# Reading an antibody interface on a HIT family protein

The surface this antibody Fv covers on its target, a HIT family protein from Actinomycetes, takes in an N-terminal loop and strand, neighboring strands, histidine-bearing loops and part of a helix. All structures and effects on binding here are a prediction model's estimates, not measurements.

Target: MSGRTPVTVVAETDAVLAFEHTHPSHPVHIVVMPKQHTPSLVDLGEGGDALLLKVLTVARDVAARVQEEHGAARVTANLGSYQESEHLHIHVTYGHQLESA

Starting Fv: VH: QVQLVQSGAEVKETGESLNISCKVSGNNSTALIISWVRQMPGNGLEWMGRIFTYEGIANYRPSFQGHVTISADKSTSTAYLQWRSLKASDTAMYYCAREFLPEGVWGRTNGLFDIWGQGTMVTVSS VL: EIVMTQSPLTLPVTPGAPASISCRSSQSLLHSNGLNLLDWYLQKPGQSPQLLIYLASKRFSGVPDRFSGSGSGTDFTLKISRVEAEDVGVYYCMQFLEGQDFGQGTRLEIK

Predicted starting complex, target first:
């Protein structure tokens, strides 16, 4: 892993990080994730519902800003074969799906 | 609660390689931005670069690009600063620091440093 | 890279007296959201740096209220209303709008 695509943090709390996806699938593609390992939306690990609420609060704020700036936002959590990593990602996206990123 | 614990002081010779570490402890965080800051003897602080530990993606101040390598192991929550060939001018104190984006800041900026490691003194003799 | 210039570089102060440290940036640190992305750090002798003031004027947790920050755009000031012996050290301003750049530091001394 090199430093070719810098990571841009767009929001942060003690427990939650929101950053621009380094390989975006959409023109606007922000990831909101817990800092503590959290396997998925349906397996919350040690953080439980309290951590999920913190994650979703940040995701809501991110989505609200995307909607204000662009007119719409989609909020997605992937499960099972759709989930590419073993850590909860909430995706906030806008625009047409990109062919390559 | 979160602490950054750095590896111990190093005494090296010109041309040797070196890897120093910065371990995050205090909770099970796997997604952090860790910066490295150099302080040459009698001089001020100089940001060198940073890494997002979750994805292993590093950014460098241009003057350090190609001179050092910043890496991370997210499973151990440890960041590394590495030299392949040390120079006498690498003699300095090296700090790691947690980068944090304060509330209310949006957009494409970096962050402030709210938690610092204790420092690793590196001495390079010719 | 944003050049950060501090003055003075050495500041001798009588115990109990006020102190003032200036920091100037080569370009505005005012973010589009109206916040100035400027921090102040203190490095006490033999210690790591520690955050004192962030976003130009907000005190970090645990920092005494005798420390205050002010300024906007390119001109910023750190003030200590009554200097105490524990305040000795080197003070750095830092910008984080575009990368991170530190000022050269101001060494505060008790005379």
């Amino acid at each position: 892993m090199s430093g070719r695509t810098p990571v841009t943090v767009v929001a942060e709390t003690d427990a939650v990080l929101a950053f621009e996806h380094t390989h975006p699938s959409h023109p606007v593609h922000i990831v909101v994730m817990p800092k503590q390992h959290t396997p998925s939306l349906v397996d919350l690990g040690e953080g439980g519902d309290a951590l999920l609420l913190k994650v979703l609060t940040v995701a809501r704020d991110v989505a609200a800003r995307v909607q204000e700036e662009h007119g719409a936002a989609r909020v997605t959590a992937n499960l099972g074969s759709y989930q590419e990593s073993e850590h909860l990602h909430i995706h906030v996206t806008y625009g047409h799906q990109l062919e390559s990123a | 609660q979160v602490q950054l614990v750095q590896s111990g002081a190093e005494v090296k010779e010109t041309g040797e390689s070196l890897n120093i570490s910065c371990k995050v402890s205090g909770n099970n965080s796997t997604a952090l931005i860790i910066s490295w800051v150099r302080q040459m003897p009698g001089n001020g602080l100089e940001w060198m670069g940073r890494i997002f530990t979750y994805e292993g993606i590093a950014n460098y101040r241009p003057s350090f690009q190609g001179h050092v390598t910043i890496s991370a192991d997210k499973s151990t929550s440890t960041a590394y600063l590495q030299w392949r060939s040390l120079k006498a001018s690498d003699t300095a104190m090296y700090y790691c620091a947690r980068e944090f984006l304060p509330e209310g800041v949006w957009g494409r900026t970096n962050g402030l440093f709210d938690i610092w490691g204790q420092g690793t003194m590196v001495t390079v003799s010719s | 890279e944003i050049v950060m210039t501090q003055s003075p570089l050495t500041l001798p102060v009588t115990p109990g007296a006020p102190a003032s440290i200036s920091c100037r940036s080569s370009q505005s640190l005012l973010h589009s959201n109206g916040l100035n992305l400027l921090d102040w750090y203190l490095q006490k002798p033999g210690q790591s740096p520690q955050l004192l003031i962030y976003l130009a004027s907000k005190r970090f947790s645990g920092v005494p209220d005798r420390f205050s920050g002010s300024g906007s755009g390119t001109d910023f000031t750190l003030k200590i209303s009554r200097v105490e012996a524990e305040d000795v050290g080197v003070y750095y301003c830092m910008q984080f709008l575009e990368g991170q750049d530190f000022g050269q530091g101001t060494r505060l001394e008790i005379k």

Numbering runs sequentially along each chain, without an antibody scheme. Binder residues are marked heavy-chain or light-chain; all others are the target's. Each variant is compared with the parent, the best design so far.

## Heavy-chain F52S

What happens when serine replaces this CDR-H2 phenylalanine?

Result: Predicted affinity falls sharply. The ring packs against target V7, L17 and F19, and the variant has no reliable pose. Small, polar serine probably cannot cover this hydrophobic patch.

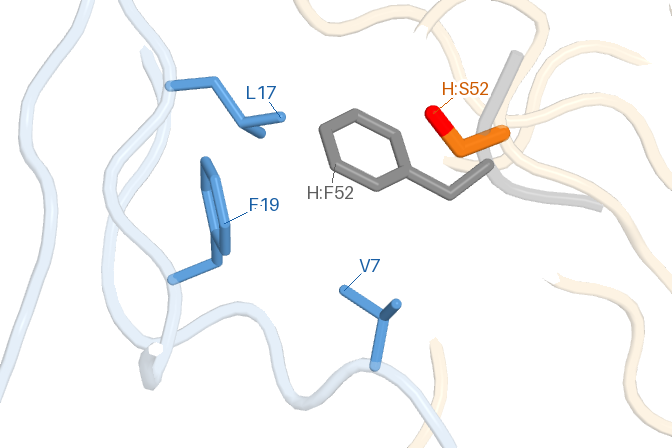
Heavy-chain F52S is overlaid on the parent's pose near target V7, L17 and F19 (old side chain gray, new orange, target blue). In every panel, a dashed line is a polar contact in that particular model; the text follows the consensus of the predictions, so the two can differ.

## Light-chain Q100H

How does histidine compare with glutamine in CDR-L3?

Result: Predicted affinity is essentially unchanged, and the parent stays. Neither residue makes steady contact with the target.

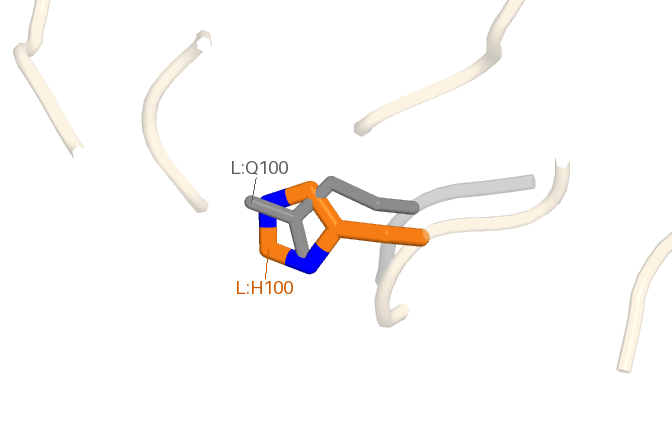
Light-chain Q100H is shown, with no target residue close enough to draw.

## Heavy-chain A31R and G56A

What do larger side chains in CDR-H1 and CDR-H2 do?

Result: The pair brings a large predicted loss and no dependable pose. Heavy-chain A31 grazes target L17, M33 and K35, where arginine might crowd the site or repel the lysine. Heavy-chain G56 has no steady contact, but replacing it could strain the loop.

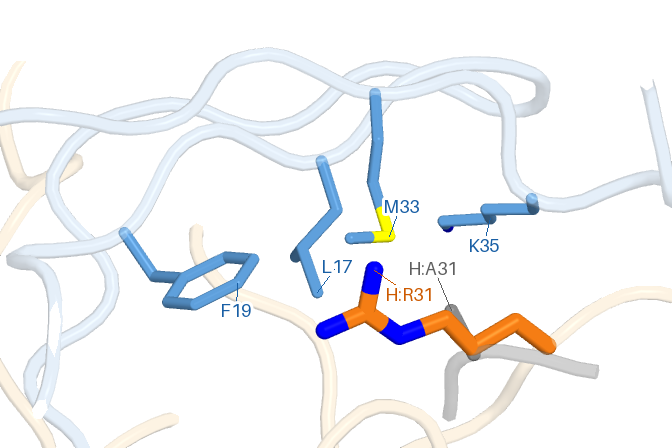
Heavy-chain A31R is overlaid on the parent's pose near target L17, F19, M33 and K35.

## Heavy-chain W106D

What follows from exchanging this CDR-H3 tryptophan for aspartate?

Result: The edit is expected to reduce affinity greatly. Tryptophan lies against target V10, V62 and R65; with aspartate, the pose is uncertain. Broad packing apparently matters more than a charge complementary to the arginine.

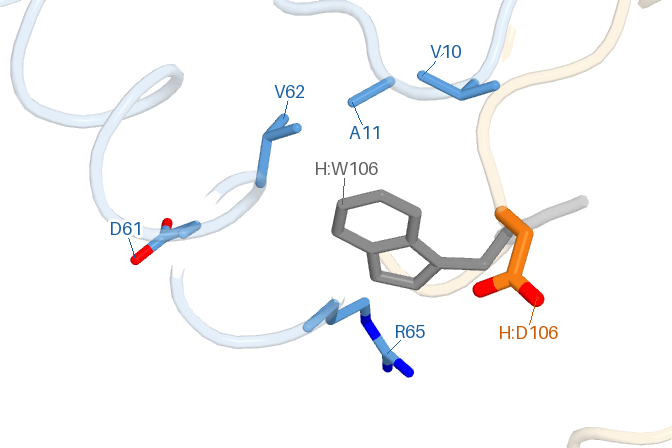
Heavy-chain W106D is overlaid on the parent's pose near target V10, V62 and R65.

## Heavy-chain Y54H and N59G

How does CDR-H2 respond to two smaller residues?

Result: Predicted affinity falls. Heavy-chain Y54 packs against target M33, H87 and H89 and hydrogen-bonds to S85; histidine retains only M33 packing and bonds to H89 instead. Heavy-chain G59 merely brushes P6, where asparagine packs. The pose also shifts, and either edit could be responsible.

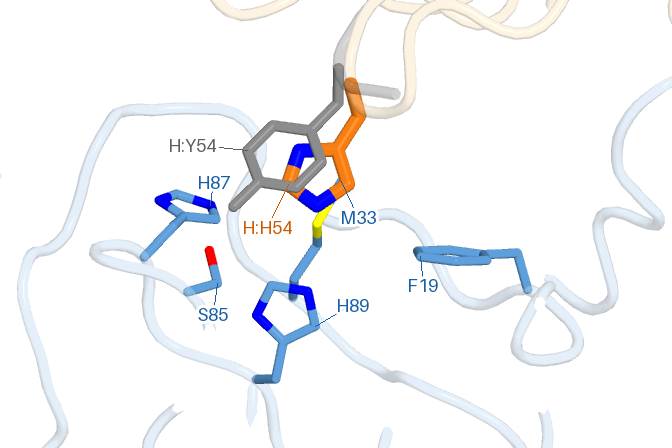
Heavy-chain Y54H is shown with target M33, S85, H87 and H89.

## Heavy-chain A31G and N59S

What does trimming these two positions do?

Result: There is no clear predicted change, so the parent stays. Heavy-chain G31 still grazes target L17 and M33, and heavy-chain S59 preserves packing on P6. New contacts from neighboring CDR-H1 residues to D14 and K35 bring no evident net benefit.

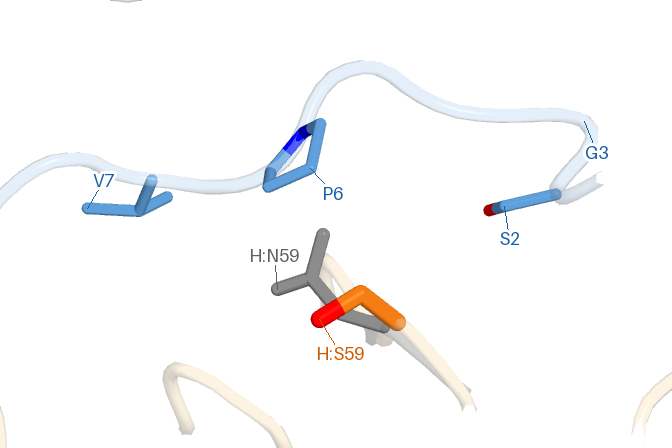
Heavy-chain N59S is shown near target P6 and V7.

## Heavy-chain R50K and I57V

How do two conservative CDR-H2 edits fare?

Result: Predicted affinity holds level, and neither is kept. Heavy-chain position 50 loses its hydrogen bond to the target V7 backbone, and position 57 its packing on V7 and T22. Added CDR-H1 contacts with K35 and H37 may compensate.

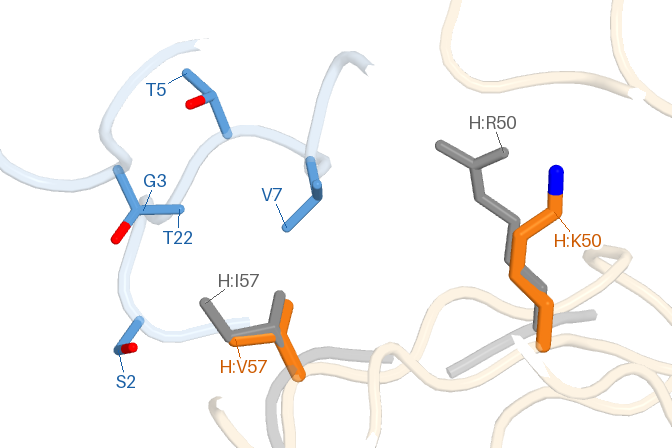
Heavy-chain I57V and R50K are shown near target V7 and T22.

## Heavy-chain F52L

What changes with leucine in place of the ring?

Result: This is a predicted loss. Leucine reaches target V7 and F19 but misses L17, and heavy-chain Y54 loses M33. Despite new hydrogen bonds elsewhere, hydrophobic character seems insufficient without phenylalanine's size and shape.

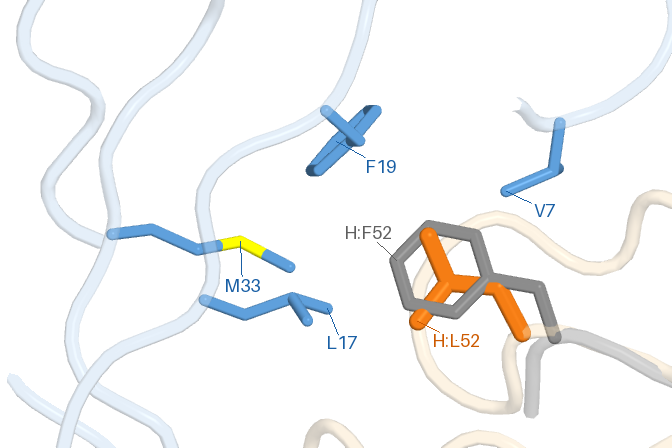
Heavy-chain F52L is shown with target V7, L17, F19 and M33.

## Heavy-chain I57V

What does this edit do alone?

Result: Expected affinity stays about the same, as does the parent. Valine keeps target V7 and trades T22 for R4, suggesting some latitude here.

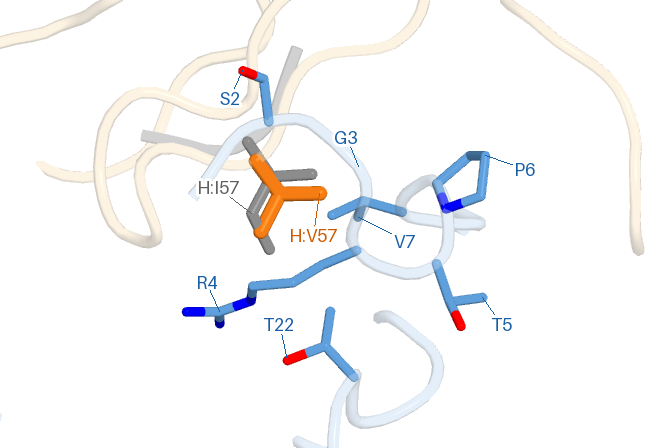
Heavy-chain I57V is shown near target R4, V7 and T22.

## Heavy-chain W106E and R108H

What happens with glutamate and histidine in CDR-H3?

Result: Predicted affinity falls steeply, with no trustworthy pose. The edits remove tryptophan's packing surface and an arginine that contacts target T8 and forms a salt bridge with E20. The earlier aspartate variant suggests that losing tryptophan could suffice.

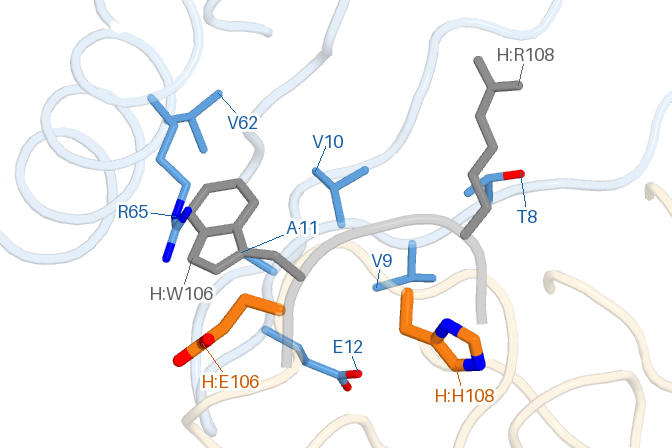
Heavy-chain W106E and R108H are overlaid on the parent's pose near target T8, V10, V62 and R65.

## Heavy-chain F52Y and N59W

How does added aromatic bulk affect CDR-H2?

Result: A large predicted loss follows, and the pose is unresolved. Tyrosine could push a hydroxyl into the target's V7, L17 and F19 patch, while tryptophan might crowd P6. Their effects cannot be separated.

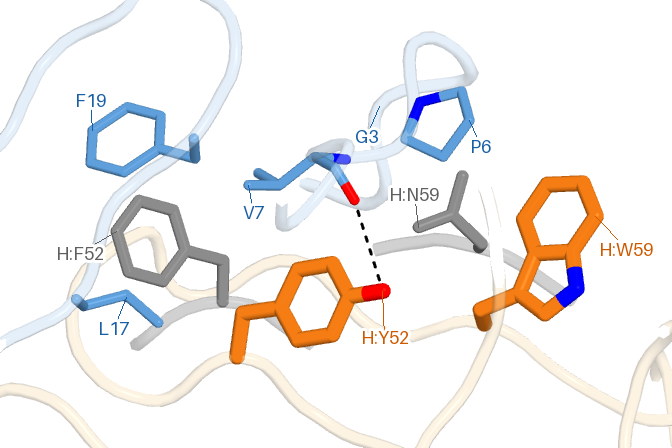
Heavy-chain F52Y and N59W are shown with target P6, V7, L17 and F19.

## Heavy-chain Y54R and G107L

What do arginine in CDR-H2 and leucine in CDR-H3 do together?

Result: They are expected to reduce affinity severely. No reliable pose emerges. Arginine removes the ring beside target M33, H87 and H89, and leucine may lack room where glycine skims T8, V9 and V10.

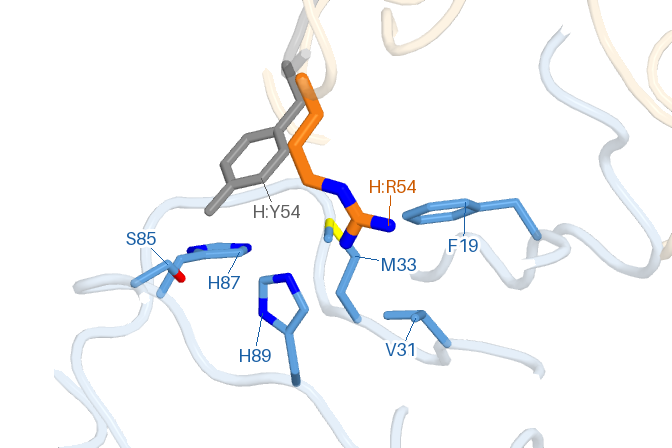
Heavy-chain Y54R is overlaid on the parent's pose near target M33, S85, H87 and H89.

## Heavy-chain S29L

What happens when leucine replaces this CDR-H1 serine?

Result: Predicted affinity rises, and this variant becomes the parent. Serine packs against target K35, whereas leucine also reaches Q36, plausibly covering the nonpolar stretches of both side chains. Its neighbors gain packing on M33, Q36 and H37, although heavy-chain R50 loses its bond to V7.

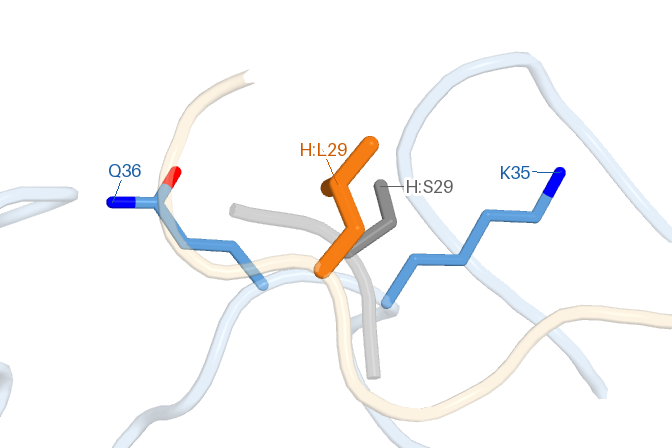
Heavy-chain S29L is shown with target K35 and Q36.

## Heavy-chain T30N and A31S

How do these polar replacements affect CDR-H1?

Result: The predicted loss is large. Heavy-chain position 30 loses target H37 and one of two hydrogen bonds to the K35 backbone. Position 31 gives up M33 packing and its own backbone bond, though it packs against K35. Together, the edits probably loosen the loop's fit.

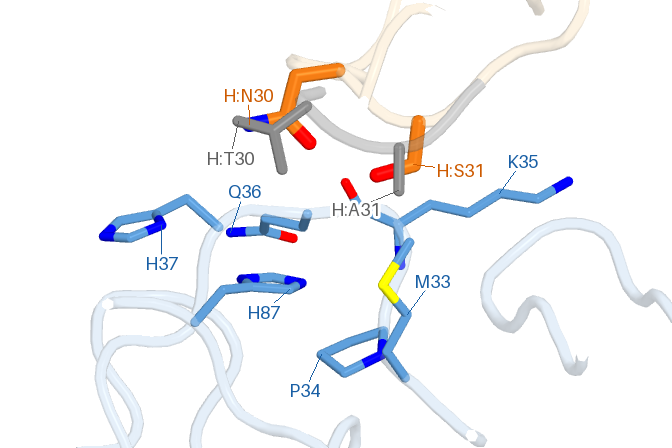
Heavy-chain A31S and T30N are shown near target M33, K35 and H37.

## Heavy-chain A31V and light-chain Q100H

What comes of pairing a CDR-H1 valine with the CDR-L3 histidine?

Result: The pair yields a predicted gain, and both edits carry forward. Valine retains alanine's M33 packing and K35 backbone bond while adding packing on target L17, K35 and H87. This fuller fit is the likely cause, since light-chain Q100H still has no steady contact and is neutral alone in the starting design.

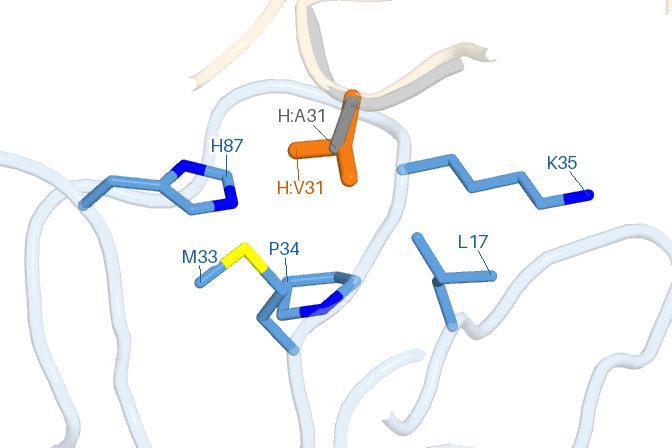
Heavy-chain A31V is shown with target L17, M33, K35 and H87.

## Heavy-chain N27Q and E99R

What follows from lengthening a CDR-H1 amide and reversing a CDR-H3 charge?

Result: Predicted affinity falls markedly. Heavy-chain R99 packs on target V9 and forms a salt bridge with E12, which glutamate only grazes. However, heavy-chain position 27 loses Q36, and heavy-chain N28 loses its packing and backbone bond with H37. The CDR-H1 disruption may outweigh the new bridge, but neither edit is tested alone.

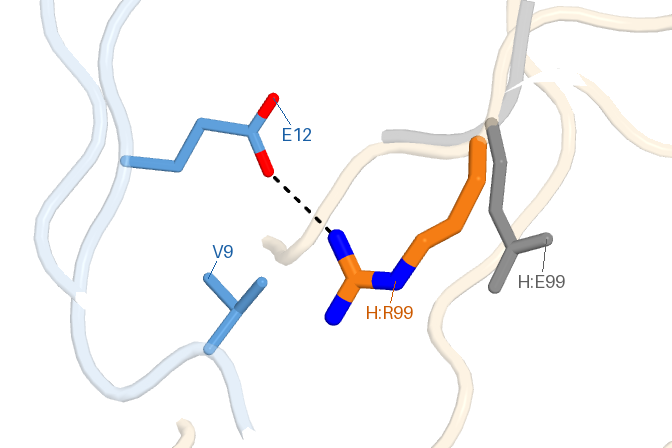
Heavy-chain E99R is shown with target V9 and E12.

## Heavy-chain R98D and light-chain F96W

How does a CDR-H3 charge reversal fare alongside a larger CDR-L3 ring?

Result: This combination is expected to enhance affinity and becomes the parent. Heavy-chain R98 bridges to target D14 but sits near positive K35; aspartate drops both interactions and lies near negative E12. Light-chain position 96 has no steady contact before or after. These contacts do not explain the gain or credit either edit.

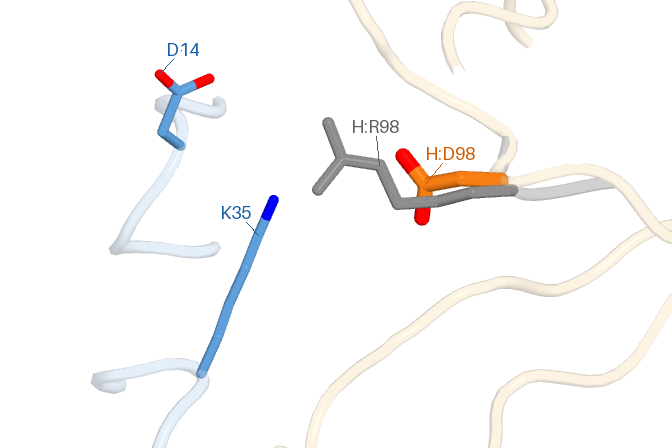
Heavy-chain R98D is shown with target D14 and K35.

## Heavy-chain I33F and R108G

What happens when CDR-H1 acquires a ring and CDR-H3 sheds a side chain?

Result: Predicted affinity falls, so the parent stays. Phenylalanine packs against target V7, V9 and L17, where isoleucine only grazes the valines, and glycine preserves arginine's backbone bond with V9. Other CDR-H1 contacts with Q36, H37 and H87 disappear. The ring may displace its loop, or glycine may loosen CDR-H3.

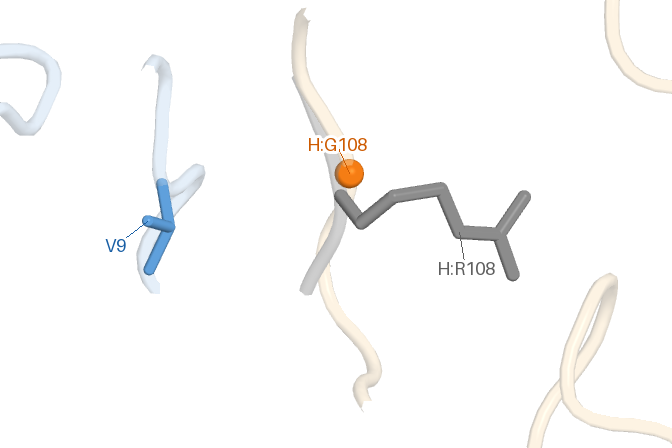
Heavy-chain R108G is shown beside target V9.

## The final design

The best design combines heavy-chain S29L, A31V and R98D with light-chain F96W and Q100H. It shows a large predicted gain over the start, with a confidently modelled interface.

Final Fv: VH: QVQLVQSGAEVKETGESLNISCKVSGNNLTVLIISWVRQMPGNGLEWMGRIFTYEGIANYRPSFQGHVTISADKSTSTAYLQWRSLKASDTAMYYCADEFLPEGVWGRTNGLFDIWGQGTMVTVSS VL: EIVMTQSPLTLPVTPGAPASISCRSSQSLLHSNGLNLLDWYLQKPGQSPQLLIYLASKRFSGVPDRFSGSGSGTDFTLKISRVEAEDVGVYYCMQWLEGHDFGQGTRLEIK

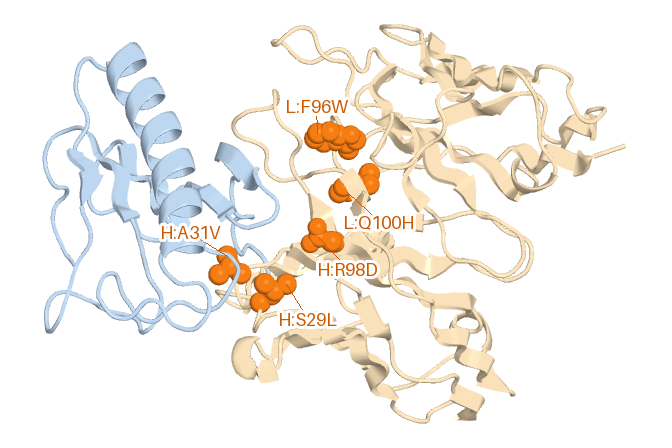
The final complex shows the target in pale blue, the binder in pale orange and side chains differing from the start as orange spheres.

## What this target wants

The predictions favor an interface carried by the heavy chain, with three aromatic anchors: heavy-chain F52 on target V7, L17 and F19; heavy-chain Y54 among M33, S85, H87 and H89; and heavy-chain W106 on V10, V62 and R65. Support for the tyrosine comes only from paired edits.

They also favor aliphatic side chains in CDR-H1, with heavy-chain L29 against target K35 and Q36 and heavy-chain V31 beside L17 and M33. Backbone hydrogen bonds to V9, K35 and H37 accompany this packing. Heavy-chain positions 57 and 59 appear to tolerate modest trimming.

The modelled outcomes argue against shrinking or charging the aromatic anchors, and against adding a salt bridge or bulky ring when CDR-H1 contacts around target Q36 and H37 are lost in exchange.